The target is the ribosomal silencing factor RsfS, a protein that keeps ribosomal subunits from joining. The site spans a largely hydrophobic stretch of β-strands, a helical segment and nearby loops with acidic residues.

Target sequence: MQLEPQIKTQLQAIVEAARERRAEDVVALDLTEVSSSLEYFVICTASAGLQLNAVQENIREKAQEAGLPRPSIEGPSERWLLLAFGGSIVVHIMTKDAREYYDLEGLWSDAKVLDL

The starting design is a 94-residue minibinder: SLLKRIIRFLAALVEMIKNILSKEDVAELRRGVELLQASDDRGEIKAIARRFLASVKRIEEKFRAEGHGPEANGVYVAFGMIQRTAEKIAELVS

Modelled complex:
């Protein structure tokens, strides 16, 4: 699989930003072969409140530095934040219980898992 | 089951955009999710999912006609996720 160099850099920046704030189970998915309207997901786990906010703030900062625009739509709840960057990268920051409940990885099990 | 998880995800996506759409449009999408949650018949679920897709496409077209700028890119991503999720529901029961 060949990622565009800028997209790879942007995804790496997001993944690293999540890890810098101790987000767990950081997964990147390539949906380009299974969806005509969605391209990339990054899914990670953080506890609600302070950690989740710290993760989202660092992701926003590092994504902007990597050339992504300010994200749209911030999510349905404190337990699940969704950051949409331009329409190419969507970041899901979820508490452990929300991640298990929605099981996004199971929903998108036909997507390619990116090694970042 | 995978189908129930996908319908649950669809419900969450509809709630994500509830404050951006008219109350009538949100109610229409919620009703479609409720019908999907309530049905055990594969043919019925397929029909409901296809009608839901038509509703989403019409609502998105209406939203685009309102002349939103780049600040609405996240809303278009949400419409794409809603559409793809509904398509996956229809595929699973085909």
């Amino acid at each position: 699989m060949q990622l565009e160099p800028q997209i790879k850099t942007q995804l790496q920046a997001i993944v690293e930003a999540a890890r810098e704030r101790r987000a767990e189970d950081v997964v990147a998915l390539d949906l380009t072969e299974v969806s005509s309207s969605l391209e990339y997901f990054v899914i990670c786990t953080a506890s609600a409140g302070l950690q989740l906010n710290a993760v989202q703030e660092n992701i926003r900062e590092k994504a902007q530095e990597a050339g992504l625009p300010r994200p749209s739509i911030e999510g349905p709840s404190e337990r699940w934040l969704l950051l949409a960057f331009g329409g190419s990268i969507v970041v899901h920051i979820m508490t452990k219980d929300a991640r298990e409940y929605y099981d996004l990885e199971g929903l998108w099990s036909d997507a390619k898992v990116l090694d970042l | 089951s995978l189908l129930k998880r996908i319908i649950r995800f669809l419900a969450a996506l509809v709630e994500m955009i509830k404050n951006i759409l008219s109350k009538e449009d949100v109610a229409e999408l919620r009703r479609g999710v409720e019908l999907l949650q309530a049905s055990d018949d594969r043919g019925e679920i397929k029909a409901i999912a296809r009608r839901f897709l038509a509703s989403v496409k019409r609502i998105e077209e209406k939203f685009r006609a309102e002349g939103h700028g780049p600040e609405a890119n996240g809303v278009y991503v949400a419409f794409g996720m809603i559409q793809r999720t509904a398509e996956k529901i229809a595929e699973l029961v085909s």

Binder helix 1 lies against target W80 and the segment from Y101 to L107, while helix 4 crosses the strands and reaches target W108 and D110. All structures and outcomes here are computed rather than measured, with each effect judged by how a predicted interface is rated. Each variant is made from, and compared with, the incumbent, the best design so far.

What does R5E/E71N/V75A do to the starting design?

The variant ranks lower, and its position on the target becomes uncertain. Binder R5 forms a salt bridge with target D103, which glutamate would be expected to repel. Binder E71 only grazes the target and V75 makes no lasting contact, so the charge reversal is a plausible cause, though it is not tested alone.

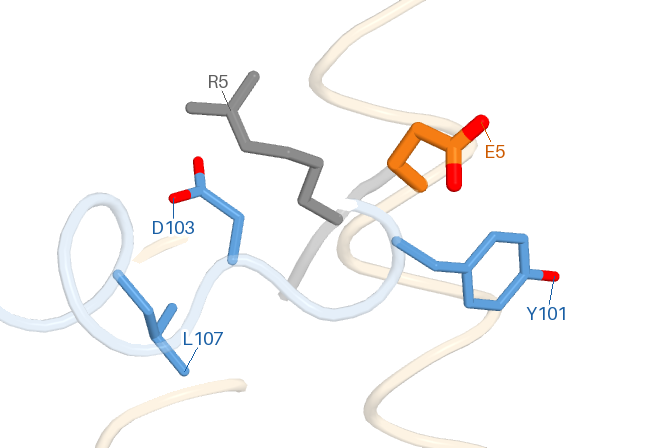
R5E near target Y101, D103 and L107, with the old side chain in gray, the new one in orange and target residues in blue. Dashes in these pictures mark polar contacts in a single prediction; the description keeps to bonds found in a majority of the models.

How does V75F/G80L/M81I fare?

Predicted binding is essentially unchanged. Binder F75 now reaches target E74 and binder L80 rests on target S37, while I81 keeps methionine's contacts with target L38 and F41 but loses L82. Gains and losses may cancel, or each may matter little.

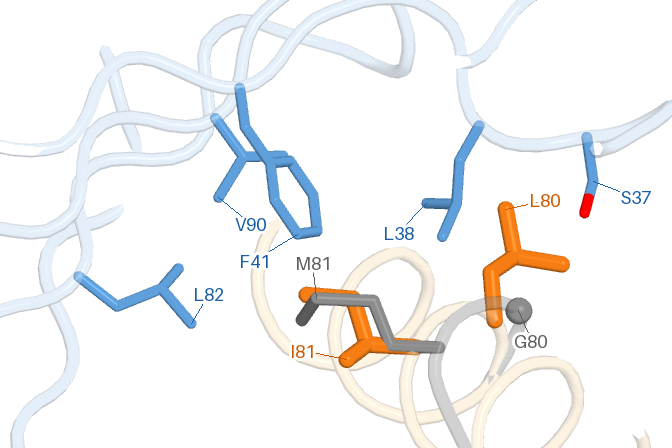
M81I and G80L beside target S37, L38, F41 and L82.

What about M81W?

It is predicted to bind more weakly, and no reliable complex emerges. The binder's flexible methionine fits among target L38, F41 and L82, where a rigid tryptophan ring is probably too bulky.

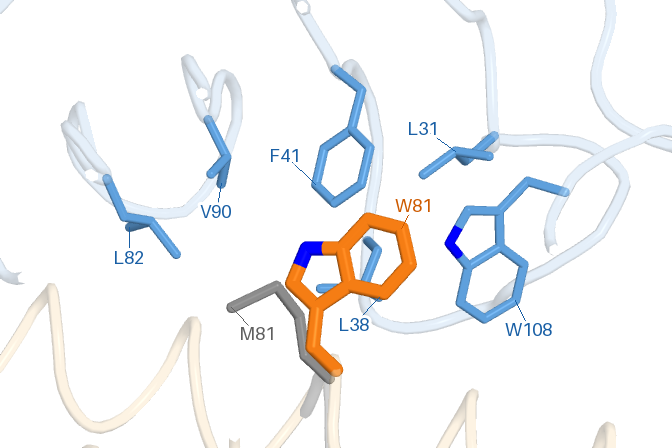
M81W among target L38, F41, L82 and W108.

Does R84D make a difference?

The ranking stays about level. Binder R84 hydrogen-bonds to the backbone of target V34 and lies against W108, whereas the shorter aspartate bonds to target S35. One polar contact may be standing in for another.

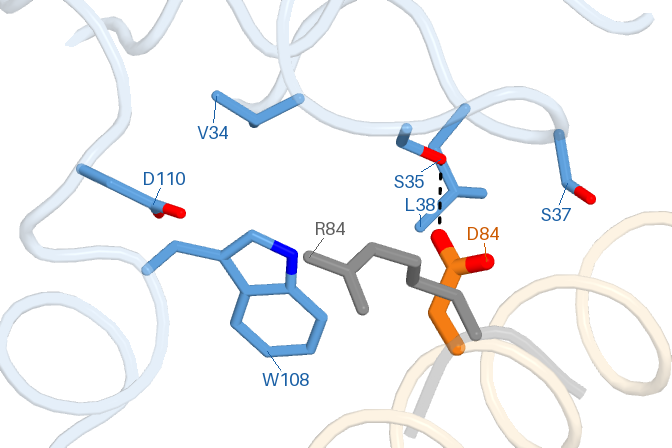
R84D with target V34, S35 and W108.

And R84I at the same position?

This also leaves predicted binding about where it is. Isoleucine gives up the hydrogen bond but meets target S35, L38 and W108, and the added packing may compensate.

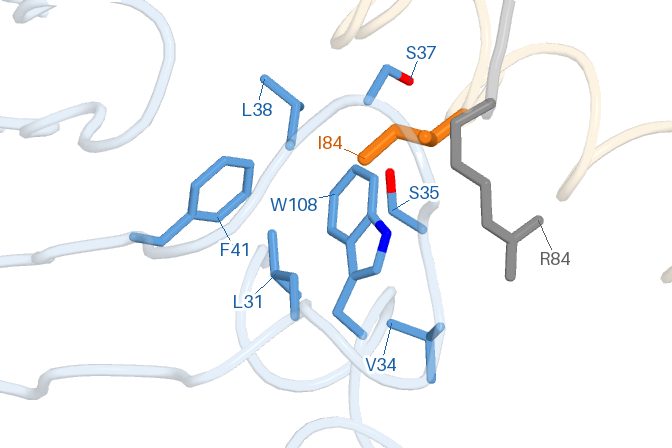
R84I with target V34, S35, L38 and W108.

What comes of N73H?

The variant ranks alongside the incumbent. Binder N73 only skims target S72 and G86, while the histidine ring settles against G86. Elsewhere, binder R84 loses its bond to target V34, possibly offsetting any gain.

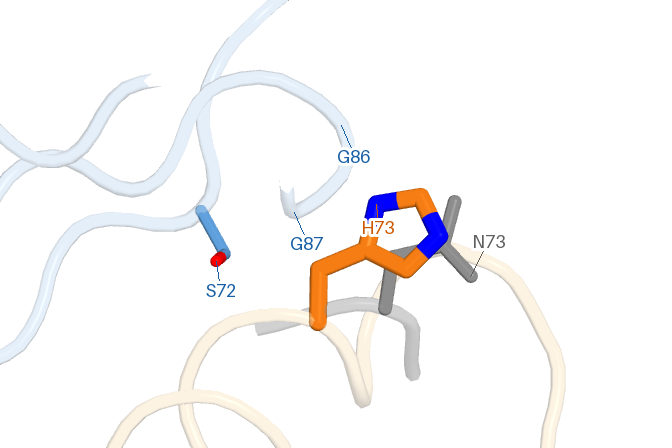
N73H near target S72, G86 and G87.

How does V75L compare?

Predicted binding holds steady. Neither valine nor leucine stays in contact with the target, so the extra carbon seems to have little to work on.

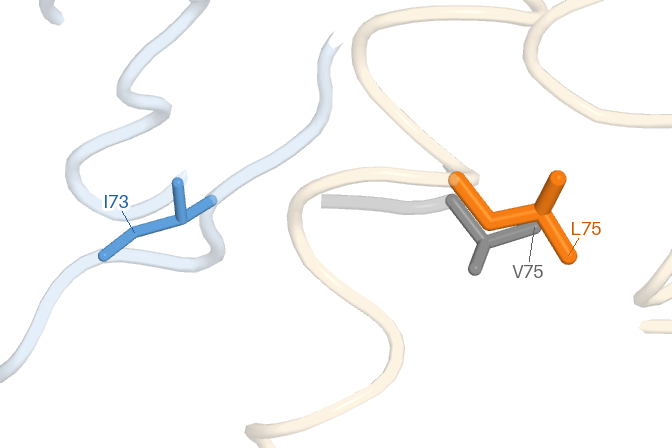
V75L and target I73.

What is the effect of A78V?

The rank is much the same, and the starting design remains the incumbent. Neither side chain engages the target consistently, and a new contact between binder M16 and target W80 brings no evident benefit.

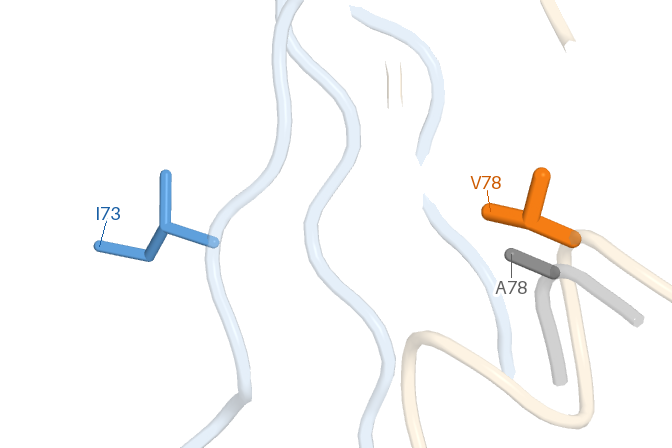
A78V and target I73.

What happens with I6R, in helix 1?

This variant is predicted to bind far more tightly and becomes the incumbent. Isoleucine offers only packing against target L107. Arginine keeps that contact, and adds a salt bridge to target D103 and a hydrogen bond to the backbone of G106. Its long stem and charged tip appear well matched to a spot where hydrophobic and acidic surfaces meet. In helix 4, binder V77 takes over from M81 against target L38 and L82.

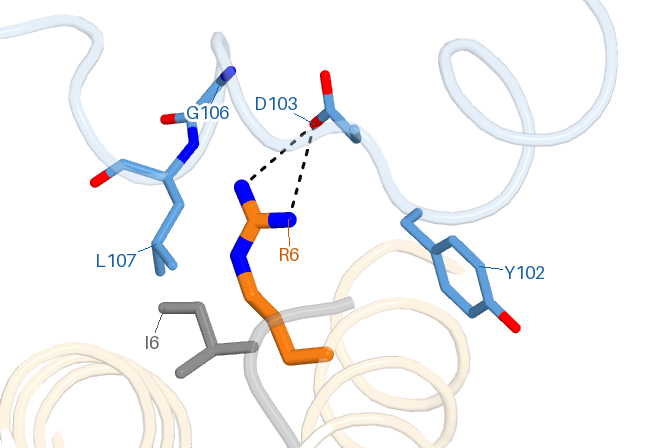
I6R beside target D103, G106 and L107.

With R6 in place, how does R84L do?

It ranks far lower. In this incumbent, binder R84 bonds to the backbones of target V34 and L107 and pairs with D110. Leucine merely packs against target L38 and W108, and the bridge from binder R6 to target D103 also disappears. Arginine's richer polar network here may explain why it matters now, although it is replaceable in the starting design.

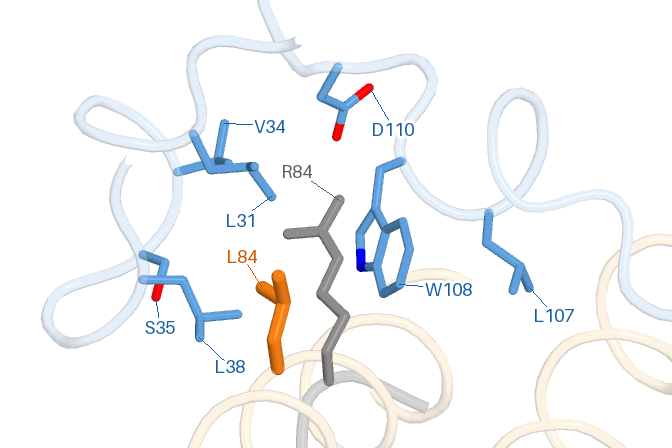
R84L with target V34, L38, L107, W108 and D110.

Where does R84V land?

Predicted binding is reduced. Valine retains only the contact with target W108, again suggesting that a short hydrophobic side chain cannot replace the bonds arginine makes in this incumbent.

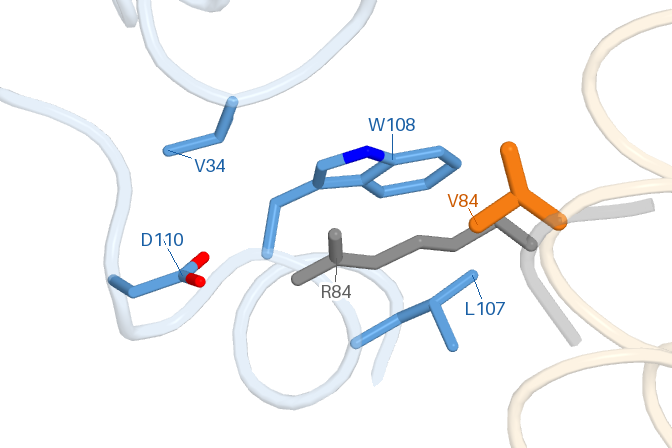
R84V with target V34, L107, W108 and D110.

What does R6K do?

The lysine variant ranks lower. It preserves the salt bridge to target D103 and the packing on L107, but lacks the bond to the G106 backbone. Binder R8 also loses its bond to the backbone of target Y101. Charge alone seems insufficient, perhaps because arginine's broad tip can serve several partners at once.

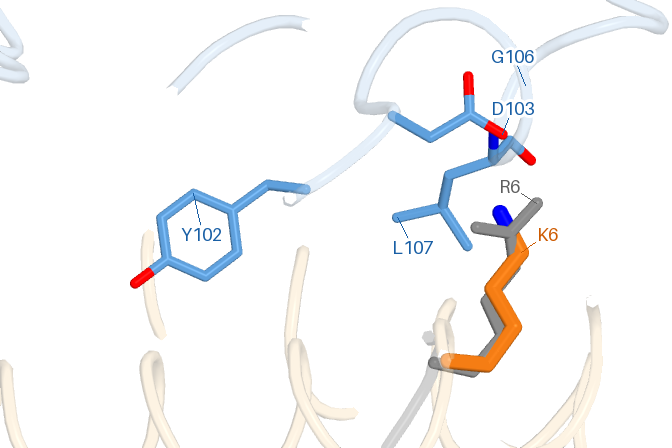
R6K beside target D103, G106 and L107.

Does A12F shift the ranking?

Not appreciably. Alanine touches target Y102, while phenylalanine leans on W80 instead. Binder R5 and R6 gain bonds to the target backbone as R5 loses its bridge to target D103, in what looks like an even trade.

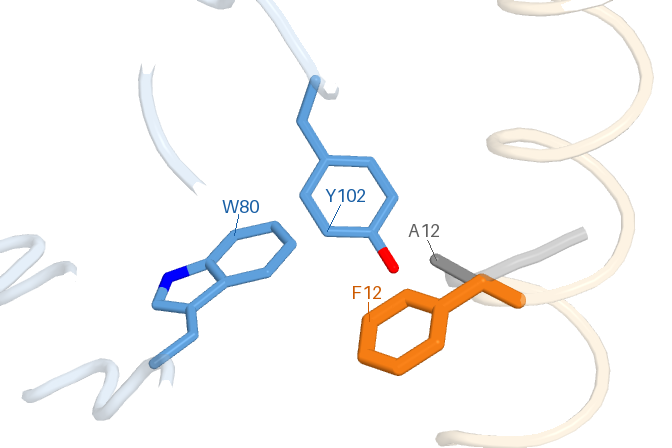
A12F near target W80 and Y102.

How does the design respond to T85Y?

Predicted binding is greatly reduced. Tyrosine keeps threonine's contact with target L107 and adds a hydrogen bond to the Y102 backbone, but binder R5 parts from target Y102 and D103. The large ring may disturb its neighbours. Since A12F loses the same R5 contacts without penalty, the contacts alone do not explain the drop.

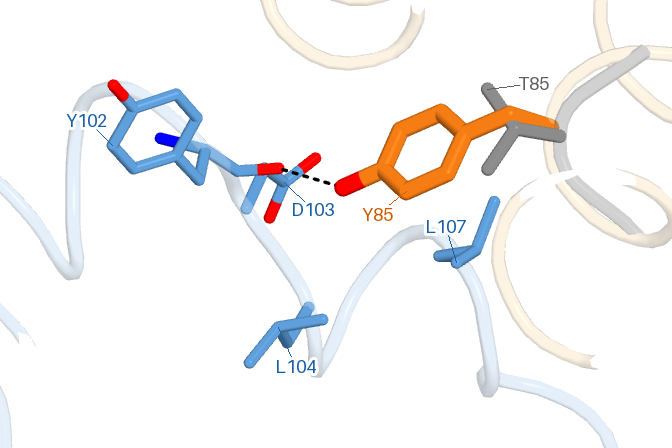
T85Y among target Y102, D103, L104 and L107.

What follows from F9L?

The variant ranks higher, and L9 joins R6 in the incumbent. Leucine keeps phenylalanine's contacts with target W80, Y102 and L104 but lets go of L107. Binder M81 now reaches target W80 and L104 too, suggesting that the smaller side chain leaves room for both helices to settle on this hydrophobic patch.

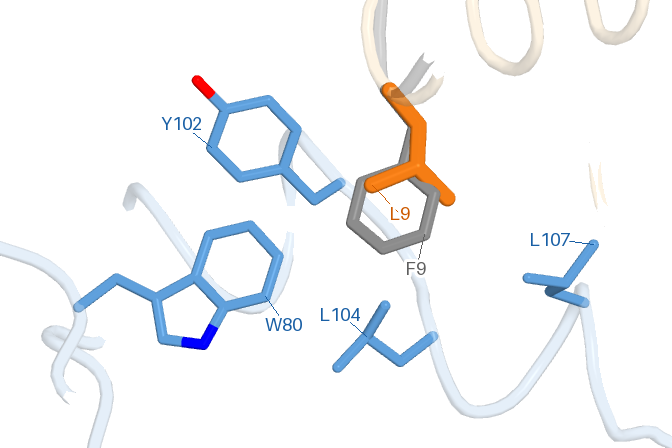
F9L among target W80, Y102, L104 and L107.

How does R8D/G74V/I82M turn out?

Predicted binding is improved, and all three changes are kept. Binder D8 lies against target Y101, as arginine does, and adds a hydrogen bond to it. Binder V74 preserves the backbone bond to target S72 and supplies a side chain that rests on target E74. Binder position 82 has no stable target contact either way. Meanwhile, binder R5 and R6 gain bonds to the backbones of target E100 and Y102, respectively, and R5 leaves target D103. No single change can be given the credit.

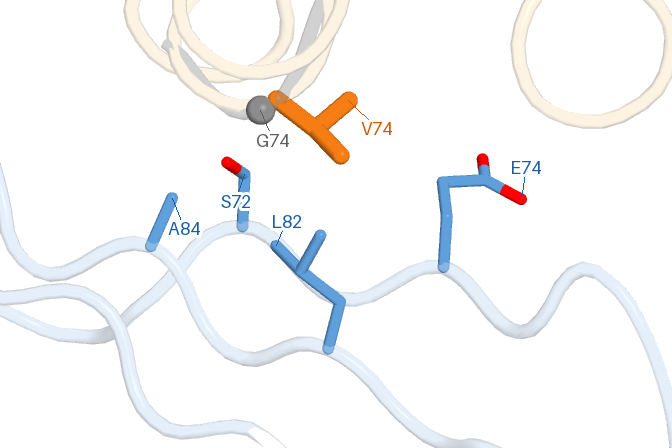
G74V near target S72, E74, L82 and A84.

The best design overall carries I6R/R8D/F9L/G74V/I82M. It ranks far higher than the start, and its interface is predicted with confidence.

Final sequence: SLLKRRIDLLAALVEMIKNILSKEDVAELRRGVELLQASDDRGEIKAIARRFLASVKRIEEKFRAEGHGPEANVVYVAFGMMQRTAEKIAELVS

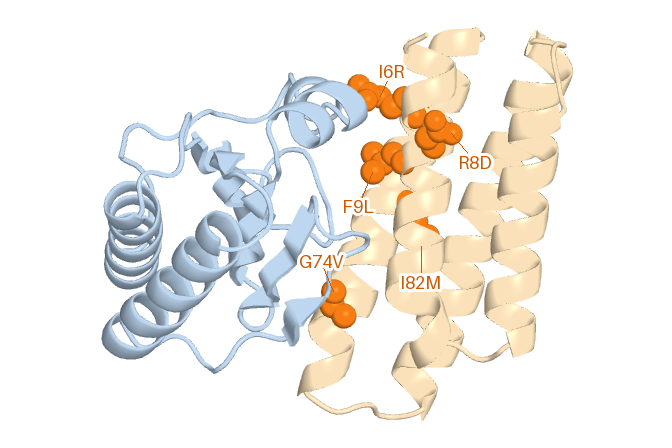
The final complex, with the target in pale blue, the binder in pale orange and side chains that differ from the start as orange spheres.

What, then, does RsfS want from a binder?

The predictions favor a hydrophobic centre flanked by arginines. At binder position 6, arginine outranks isoleucine and lysine, combining a bridge to target D103, packing on L107 and a bond to the target backbone. Once R6 is present, arginine is also preferred at binder position 84, facing target L107, W108 and D110.

Between them, the models favor moderately sized hydrophobic side chains: binder L9 against target W80, Y102 and L104, with binder V77 and a flexible M81 over the strands. Binder D8, V74 and M82 are supported only as a group. The predictions argue against tryptophan at 81, tyrosine at 85, leucine or valine at 84 alongside R6, and possibly an acidic residue at 5. Larger side chains at binder positions 75 and 78 bring no predicted gain.